The binder covers a patch of gamma-L-glutamyl-butirosin B gamma-glutamyl cyclotransferase made of charged residues, exposed nonpolar side chains and a proline-rich tail. It is a nanobody, with three binding loops, CDR1 to CDR3. Structures and binding outcomes alike come from computation, and none has been measured.

Target sequence: MTPVRLPFFVYGTLRPGEVNHDLFLRGRVRCEEPGRLPGALLYDGPGYPYVVEEPHGGPVRGELVTADPGEYDELLTALDELEEYRPRDPRNLYERVAREVVRVADGTAVRAWVYVAAPSVAARLRSRGTLIGSGDWLTRRPAAPPPPPAPRTP

Starting nanobody: QVQLVESGGGLVQAGGSLRLSCAASGFDLFGYRMGWYRQAPGKEREFVAAISWYSGRTYYADSVKGRFTISRDNAKNTVYLQMNSLKPEDTAVYYCAVLPRHVLLTTGEYAYWGQGTQVTVSS

Predicted complex (target, then binder):
């Protein structure tokens, strides 16, 4: 069986102009184009976002990123490392899943890799997270430096 | 009130060992990293080691790999830096830090800093 090779849907620090874009994507991609992820909510982490899947939510705005053919495996490995994702690890903060993303240019559905909040993280975000109501990381109000972690409640 | 308290610094001979501790009181560390940076006189602060609190993944500067080990005790909200085979060039003020994910470790941008503890390695 040939492994599935998909574009990546990026919605946060990997988007153009963001801190990780050039570090991870420069020289490795042949296409970046606007996409919309339906059925999702965008939460501030803070300083980096999470997608939480929600059937009536969205869309979350981002880009569909297609790796150069020779760069795919290295890009996948690098993005899994950035997100600290490992298959079937209960301590993941993100899970890498394949989802349909709507290409803005023509409205077609494109299957793409998406890093979504892991179940335990999604539960925390639903209960006390900060929603980015626009669904768009780039149009959020520019933040002061991320705050330190909140004090724990006894 | 949040606080970082470093301990374990001191004077040691080259080839010796020290263990630094940093207790993070009042923090919810979910989704953050804790780590160590150091600054020698006349030099810029540099990254030493970090651990992602939830996942437990560790990161090291090349200059300390194989000699230093970072670890954590979740119950005590404490990070440790075991420093073995110490060299005079390891002499610095060592700072504990809490920092968000998805930022460059080398810069320490957006870190919450401790007060620092002096490590001096004599030849």
């Amino acid at each position: 069986m040939t492994p599935v090779r998909l574009p990546f849907f990026v919605y946060g620090t990997l988007r153009p102009g963001e801190v990780n874009h050039d570090l991870f994507l420069r020289g490795r991609v042949r296409c970046e184009e606007p996409g919309r992820l339906p059925g999702a909510l965008l939460y501030d982490g803070p300083g980096y976002p999470y997608v939480v899947e929600e059937p009536h939510g969205g869309p979350v705005r981002g880009e569909l990123v297609t790796a150069d053919p020779g760069e795919y495996d290295e890009l996948l490995t690098a993005l899994d490392e950035l997100e600290e994702y490992r298959p079937r690890d209960p301590r993941n903060l993100y899970e890498r899943v394949a989802r349909e993303v709507v290409r803005v240019a023509d409205g077609t559905a494109v299957r793409a890799w998406v890093y979504v909040a892991a179940p335990s993280v999604a539960a925390r975000l639903r209960s006390r997270g900060t929603l980015i109501g626009s669904g768009d990381w780039l149009t959020r109000r520019p933040a002061a430096p991320p705050p330190p972690p909140a004090p724990r409640t006894p | 009130q949040v606080q970082l308290v470093e301990s374990g610094g001191g004077l040691v001979q080259a080839g010796g060992s020290l263990r630094l501790s940093c207790a993070a009181s009042g923090f919810d560390l979910f989704g953050y990293r804790m780590g160590w940076y150091r600054q020698a006189p006349g030099k810029e602060r540099e990254f030493v080691a970090a651990i992602s609190w939830y996942s437990g993944r560790t990161y090291y500067a090349d200059s300390v790999k194989g000699r230093f080990t970072i670890s954590r005790d979740n119950a005590k909200n404490t990070v440790y830096l075991q420093m073995n085979s110490l060299k005079p060039e390891d002499t610095a003020v060592y700072y504990c830090a809490v920092l968000p994910r998805h930022v460059l470790l080398t810069t320490g941008e957006y870190a919450y800093w401790g007060q620092g503890t002096q490590v001096t390695v004599s030849s």

Numbering runs sequentially along each chain and follows no antibody scheme. Target residues are labelled as such, and all others belong to the nanobody. Each step is made on, and compared with, the working design, the best so far.

## Step 1

Q: What happens with Phe27 to Glu in CDR1, plus Tyr54 to Ser and Tyr59 to Ala in CDR2?

A: The modelled interface deteriorates sharply, leaving no reliable pose. Phe27 only grazes the target, but Tyr54 lies against target Arg91 and Leu93 and hydrogen-bonds to target Ser120, while Tyr59 bonds to target Glu84. The shorter replacements probably cannot reach these partners.

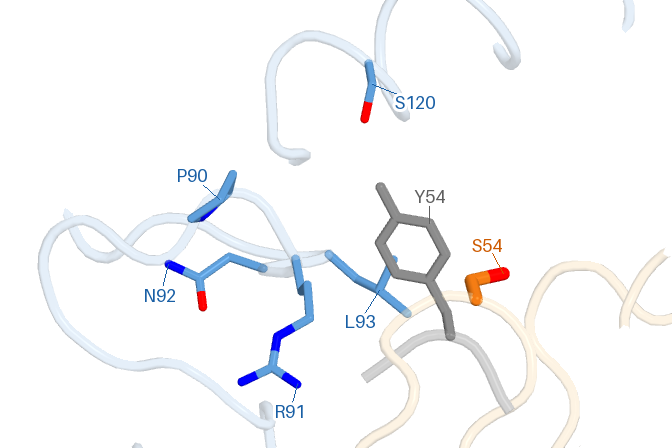
Tyr54 to Ser near target Arg91, Leu93 and Ser120, with the old side chain gray, the new one orange and target residues blue. These views use one predicted model apiece and draw its polar contacts as dashes; the text goes by what most predictions agree on, which may be fewer bonds.

## Step 2

Q: How do Asp28 to Ile in CDR1, Ser55 to Asp in CDR2 and Tyr110 to Leu in CDR3 fare?

A: They are predicted to diminish binding greatly, and the pose becomes uncertain. Isoleucine cannot keep Asp28's salt bridge to target Arg124. Aspartate puts a negative charge where Ser55 bonds to target Glu84, and leucine removes the ring resting on target Pro145 and Pro146. Any of these could contribute.

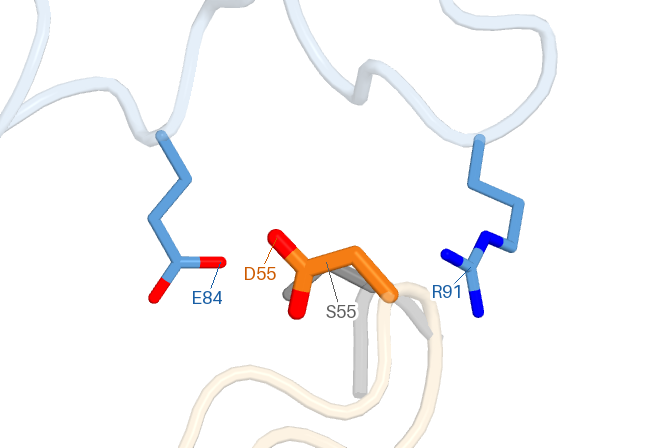
Ser55 to Asp, laid onto the earlier design's pose, with target Glu84 and Arg91.

## Step 3

Q: What about Gly31 to Asp and Tyr32 to Phe in CDR1, with Tyr112 to Leu in CDR3?

A: These are predicted to be tolerated, with binding about unchanged. Asp31 keeps the backbone bond to target Tyr48 and touches target Pro46. Phe32 adds target Pro46 and Pro148 to the existing contact with target Pro149, and Leu112 still meets target Pro148. Arg101 loses its bond to the backbone of target Glu83, perhaps offsetting the gains. The working design stays as it is.

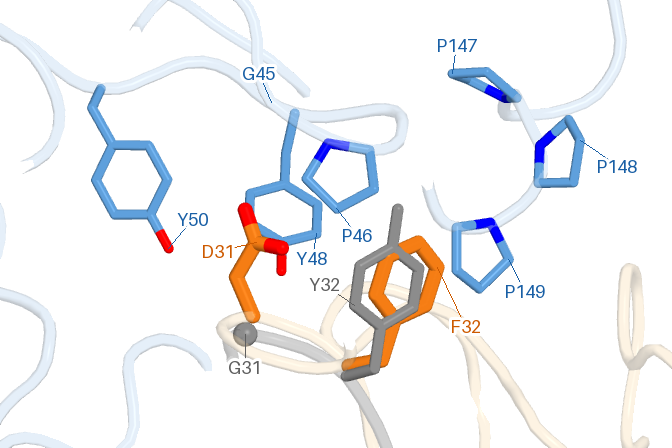
Tyr32 to Phe and Gly31 to Asp, with target Pro46, Tyr48, Pro148 and Pro149.

## Step 4

Q: Suppose we combine Asp28 to Thr, Ser55 to Asn, Tyr59 to Phe and Tyr112 to Leu?

A: The variant is predicted to bind far worse and cannot be placed reliably. Thr28 lacks the charge to pair with target Arg124, Phe59 lacks the hydroxyl that bonds to target Glu84, and Asn55 may crowd that glutamate. Leu112, seemingly harmless in step 3, is a weaker suspect.

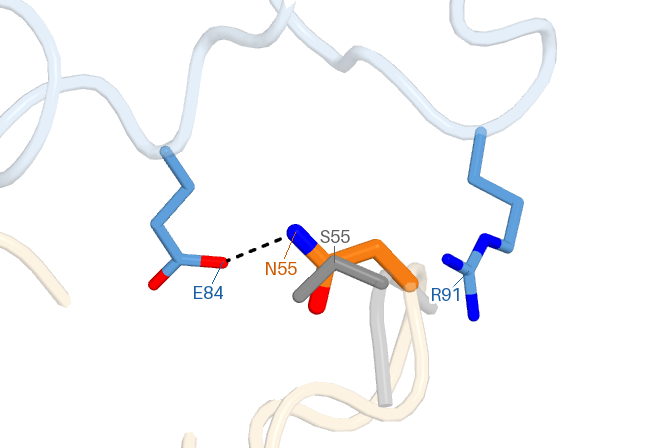
Ser55 to Asn, with target Glu84 and Arg91.

## Step 5

Q: What follows from Asp28 to Trp and Phe30 to Asp in CDR1, Arg57 to Met in CDR2, and Tyr110 to Ile?

A: The set is predicted to be severely damaging, with no dependable pose. Phe30 nestles against target Leu93, Val121 and Arg124, a largely nonpolar spot where burying aspartate would probably be costly. Met57 cannot reproduce Arg57's side-chain hydrogen bonding near target Glu84, and the Asp28 charge and Tyr110 ring go too.

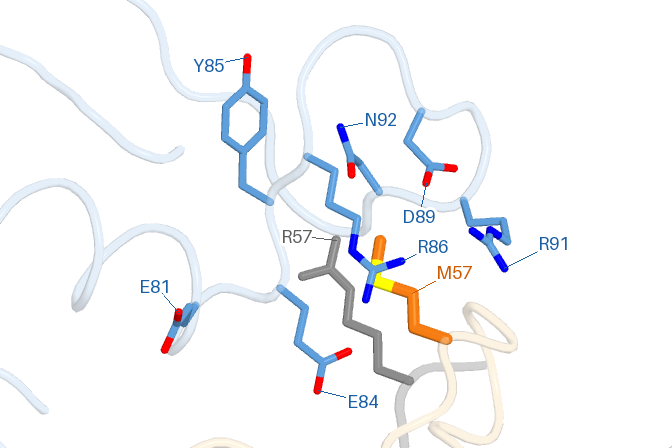
Arg57 to Met, with target Glu81, Glu84 and Arg86.

## Step 6

Q: Now take Asp28 to Trp and Arg33 to Thr in CDR1, with Tyr54 to Trp and Tyr112 to Pro. What results?

A: Predicted binding falls steeply, and no clear pose emerges. The changes remove the charges pairing Asp28 with target Arg124 and Arg33 with target Glu84. Tryptophan may also be too bulky beside target Leu93, and proline may distort CDR3.

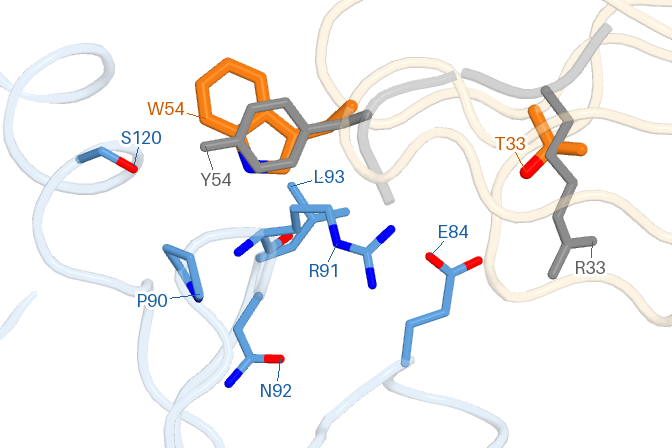
Tyr54 to Trp and Arg33 to Thr, with target Glu84, Arg91, Leu93 and Ser120.

## Step 7

Q: What comes of Phe27 to Tyr, Tyr59 to Trp and Tyr112 to Ile?

A: The modelled interface improves, and this becomes the working design. Where Phe27 only brushed target Ala150, Tyr27 lies along target Pro149, Ala150 and Pro151. Trp59 trades a hydrogen bond for packing against target Glu84, and Ile112 keeps contact with target Pro148.

Val2 and Leu29 now reach target Pro149, and Tyr32 bonds to the backbone of target Pro148, although Arg57 and Arg101 lose bonds to the target backbone. Aromatic rings suit proline surfaces, so a closer fit to the tail plausibly explains the gain, though no change is tested alone.

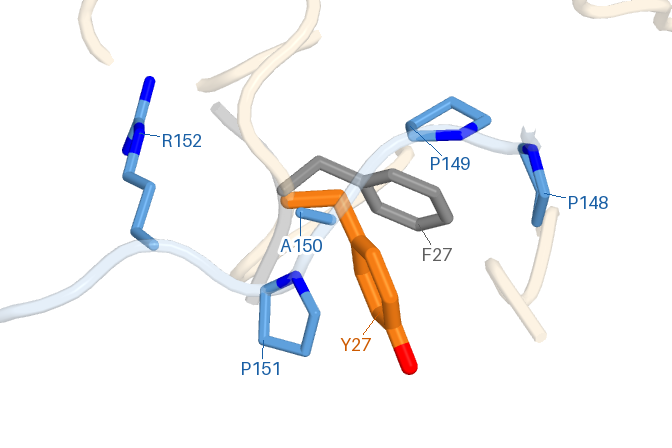
Phe27 to Tyr, with target Pro149, Ala150 and Pro151.

## Step 8

Q: How does the design respond to Ser55 to Glu, with Val98 to Ala, Arg101 to Phe and Tyr110 to Arg in CDR3?

A: It is predicted to bind much worse, and its placement is unresolved. Glu55 would face the like charge of target Glu84, while Phe101 gives up salt bridges to target Glu83 and Glu84. Ala98 and Arg110 probably cover the tail's prolines less well than valine and tyrosine.

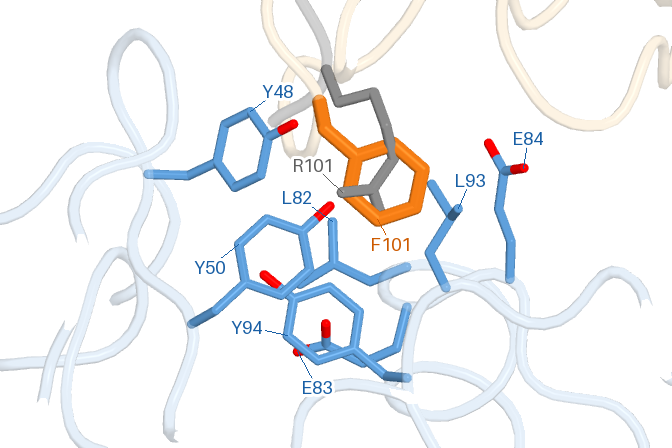
Arg101 to Phe, with target Tyr48, Glu83, Glu84 and Leu93.

## Step 9

Q: And Phe30 to Leu, Tyr54 to Arg and, in CDR3, Leu104 to Tyr?

A: Together they are predicted to diminish binding drastically, leaving no trustworthy pose. Leu30 may underfill the space by target Val121, Arg54 brings positive charge toward target Arg91, and Tyr104 may fit poorly where leucine meets target Leu23.

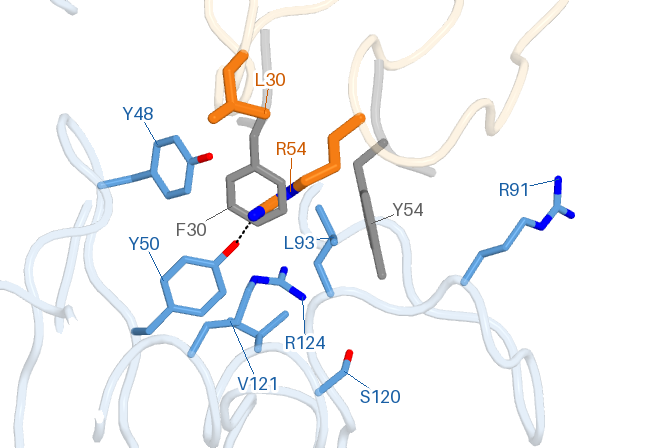
Tyr54 to Arg and Phe30 to Leu, with target Arg91, Leu93, Val121 and Arg124.

## Step 10

Q: Where do Leu29 to Gly in CDR1, Tyr54 to His and Tyr110 to Phe lead?

A: The modelled interface deteriorates badly, and the pose is in doubt. Glycine removes the side chain touching target Pro149 and may loosen CDR1. Histidine offers target Leu93 a more polar partner. Phe110 retains a ring, but its own effect is hidden among the others.

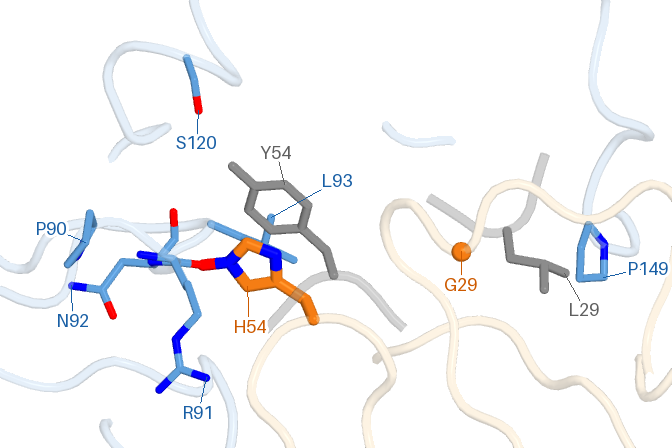
Tyr54 to His and Leu29 to Gly, with target Arg91, Leu93 and Pro149.

## Step 11

Q: What if Asp28 to Leu and, in CDR2, Ser52 to Asn join Leu104 to Tyr and Tyr110 to Arg?

A: The combination is predicted to be highly damaging, with no settled pose. Asp28 bridges to target Arg124 and bonds backbone to backbone with target Ala150, and leucine could preserve only the latter. Asn52 may disturb serine's short link to target Glu84. The other changes again alter contacts with target Leu23 and the tail.

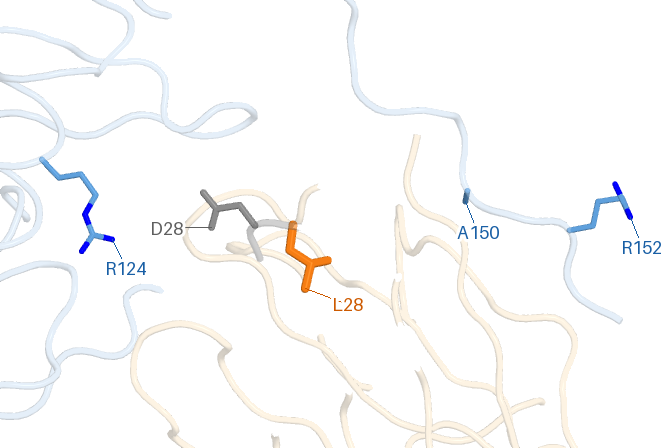
Asp28 to Leu, with target Arg124, Ala150 and Arg152.

## Step 12

Q: What is the effect of Gly26 to Phe in CDR1, Arg57 to Lys, Leu104 to Phe and Ile112 to Leu?

A: This variant is predicted to bind worse. Phe26 keeps the backbone bond to target Arg152, Lys57 keeps the salt bridge to target Glu81, and Phe104 adds contact with target Val19. But Leu112 slips off target Pro148, Val2 leaves target Pro149, and Tyr27 loses target Ala150 and Pro151. A looser hold on the tail is the likely cost.

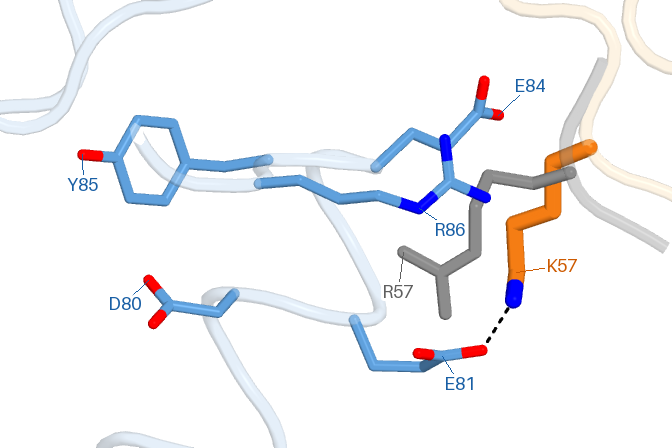
Arg57 to Lys, with target Glu81, Glu84 and Arg86.

## Step 13

Q: Consider Tyr27 to Arg, Ser52 to Thr, Tyr54 to Trp and Ser55 to Val. How do they do?

A: Binding is predicted to diminish greatly, and no convincing pose remains. Arg27 removes the ring lying along the tail. Val55 has no hydroxyl for target Glu84, and Thr52 and Trp54 add bulk that may crowd CDR2.

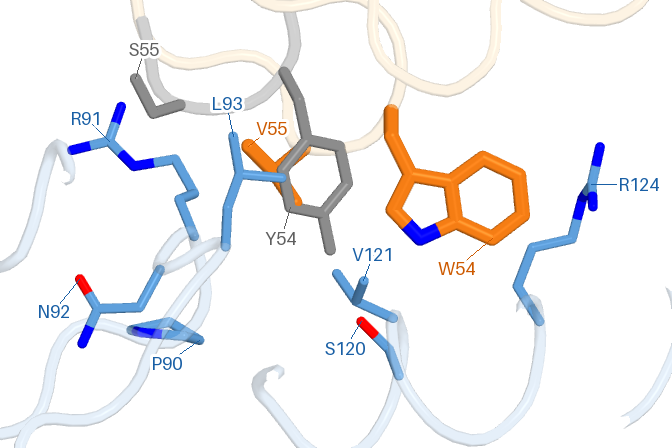
Tyr54 to Trp and Ser55 to Val, with target Arg91, Leu93 and Ser120.

## Step 14

Q: What do Tyr54 to Ile, Arg57 to Tyr, Trp59 to Tyr and Arg101 to Leu bring?

A: They are predicted to boost binding, and all are carried into the working design. Ile54 keeps only the contact with target Leu93. Tyr57 rests against target Glu84 and Arg86, giving up a salt bridge to target Glu81 but removing a positive charge beside the target arginine. Tyr59 regains its bond to target Glu84.

Leu101 sheds arginine's salt bridges yet still sits against target Tyr48 and Leu93. Nearby, Pro100 gains contact with target Tyr48, His102 with target Tyr94, and Leu104 with target Val19, though His102 loses its bond to target Thr13. Better nonpolar fit and less repulsion may outweigh the lost polar contacts.

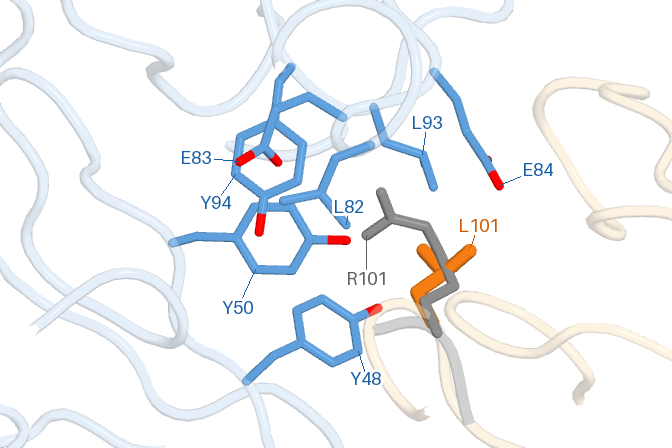
Arg101 to Leu, with target Tyr48, Glu83, Glu84 and Leu93.

## Step 15

Q: How about Leu29 to Phe, Ser55 to Ile, Tyr57 to His and Tyr110 to Trp?

A: The modelled interface deteriorates markedly. Phe29 still touches target Pro149, His57 gains a bond to target Arg86, and Trp110 extends to target Ala144. However, Ile55 cannot make serine's bond to target Glu84, Tyr32 loses target Pro148, and Val98 loses target Pro149. Those losses may matter more than the additions.

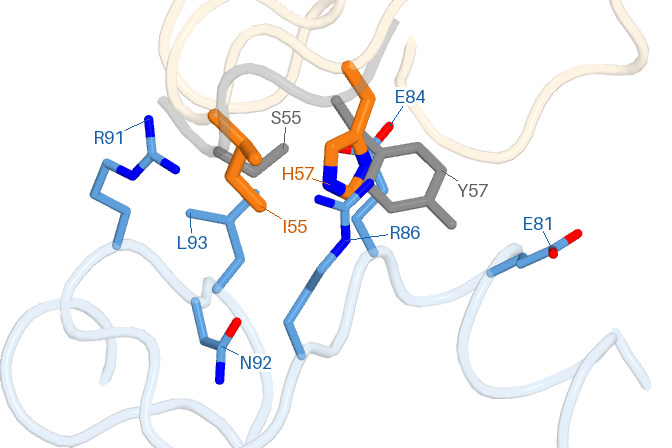
Ser55 to Ile and Tyr57 to His, with target Glu84, Arg86 and Arg91.

## Step 16

Q: What happens after Asp28 to Tyr, Leu29 to Val and Ile54 to Trp?

A: The design is predicted to bind far worse, with no credible pose. The charge facing target Arg124 is gone again, valine may fall short of target Pro149, and tryptophan may overfill the space beside target Leu93.

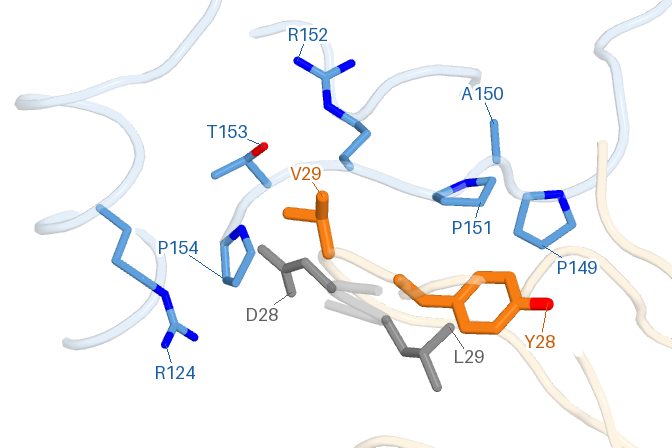
Asp28 to Tyr and Leu29 to Val, with target Arg124, Pro149 and Ala150.

## Step 17

Q: How do Ile54 to Leu, Gly56 to Met, Tyr57 to Lys and Tyr59 to Phe, all in CDR2, turn out?

A: They are predicted to be very damaging. Leu54 still meets target Leu93, and Met56, like glycine, only skims the target. Lys57 replaces packing against target Arg86 with a nearby like charge, Phe59 cannot hydrogen-bond to target Glu84, and Leu104 loses target Val19. These shifts suggest a cause but hardly explain the size of the drop.

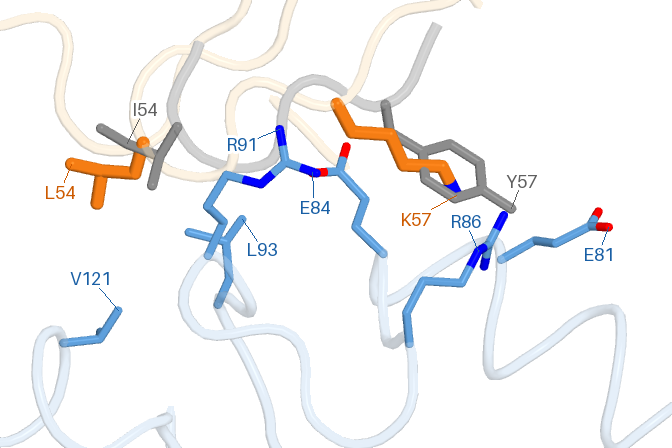
Tyr57 to Lys and Ile54 to Leu, with target Glu84, Arg86 and Leu93.

## What the target wants

The best design comes from step 14. It carries Tyr27, Ile54, Tyr57, Leu101 and Ile112, has a confidently modelled interface, and is predicted to bind far better than the start.

Final nanobody: QVQLVESGGGLVQAGGSLRLSCAASGYDLFGYRMGWYRQAPGKEREFVAAISWISGYTYYADSVKGRFTISRDNAKNTVYLQMNSLKPEDTAVYYCAVLPLHVLLTTGEYAIWGQGTQVTVSS

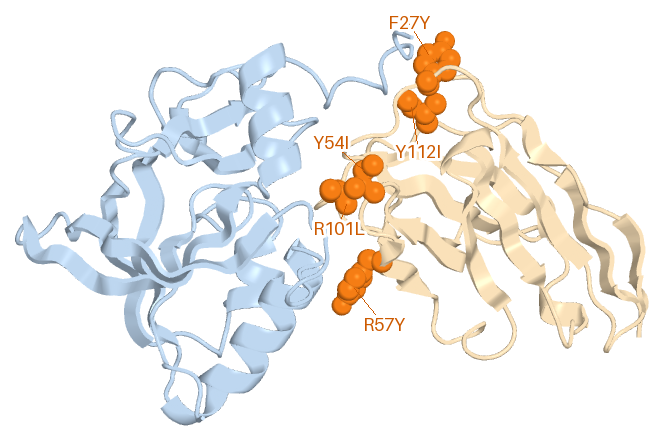
The final complex, with the target pale blue, the binder pale orange and side chains that differ from the start as orange spheres.

Because changes always come in groups, preferences at single positions are inferences. The predictions favor covering the target's proline-rich tail with rings at Tyr27, Tyr32 and Tyr110, supported by aliphatic Leu29, Val98 and Ile112. Around target Tyr48 and Leu93 they favor nonpolar Phe30, Ile54 and Leu101, with Leu104 against target Val19 and Leu23.

The favored polar contacts are Asp28 to target Arg124, His102 to target Glu83, and the hydroxyls of Ser52, Ser55 and Tyr59 to target Glu84, though tryptophan also appears acceptable at 59. Beside target Arg86, neutral, aromatic Tyr57 is preferred.

The predictions argue against removing the Asp28 charge, enlarging Ser52 or Ser55, putting tryptophan at 54 or lysine at 57, replacing Tyr110, and adding contacts at the expense of the hold on the tail.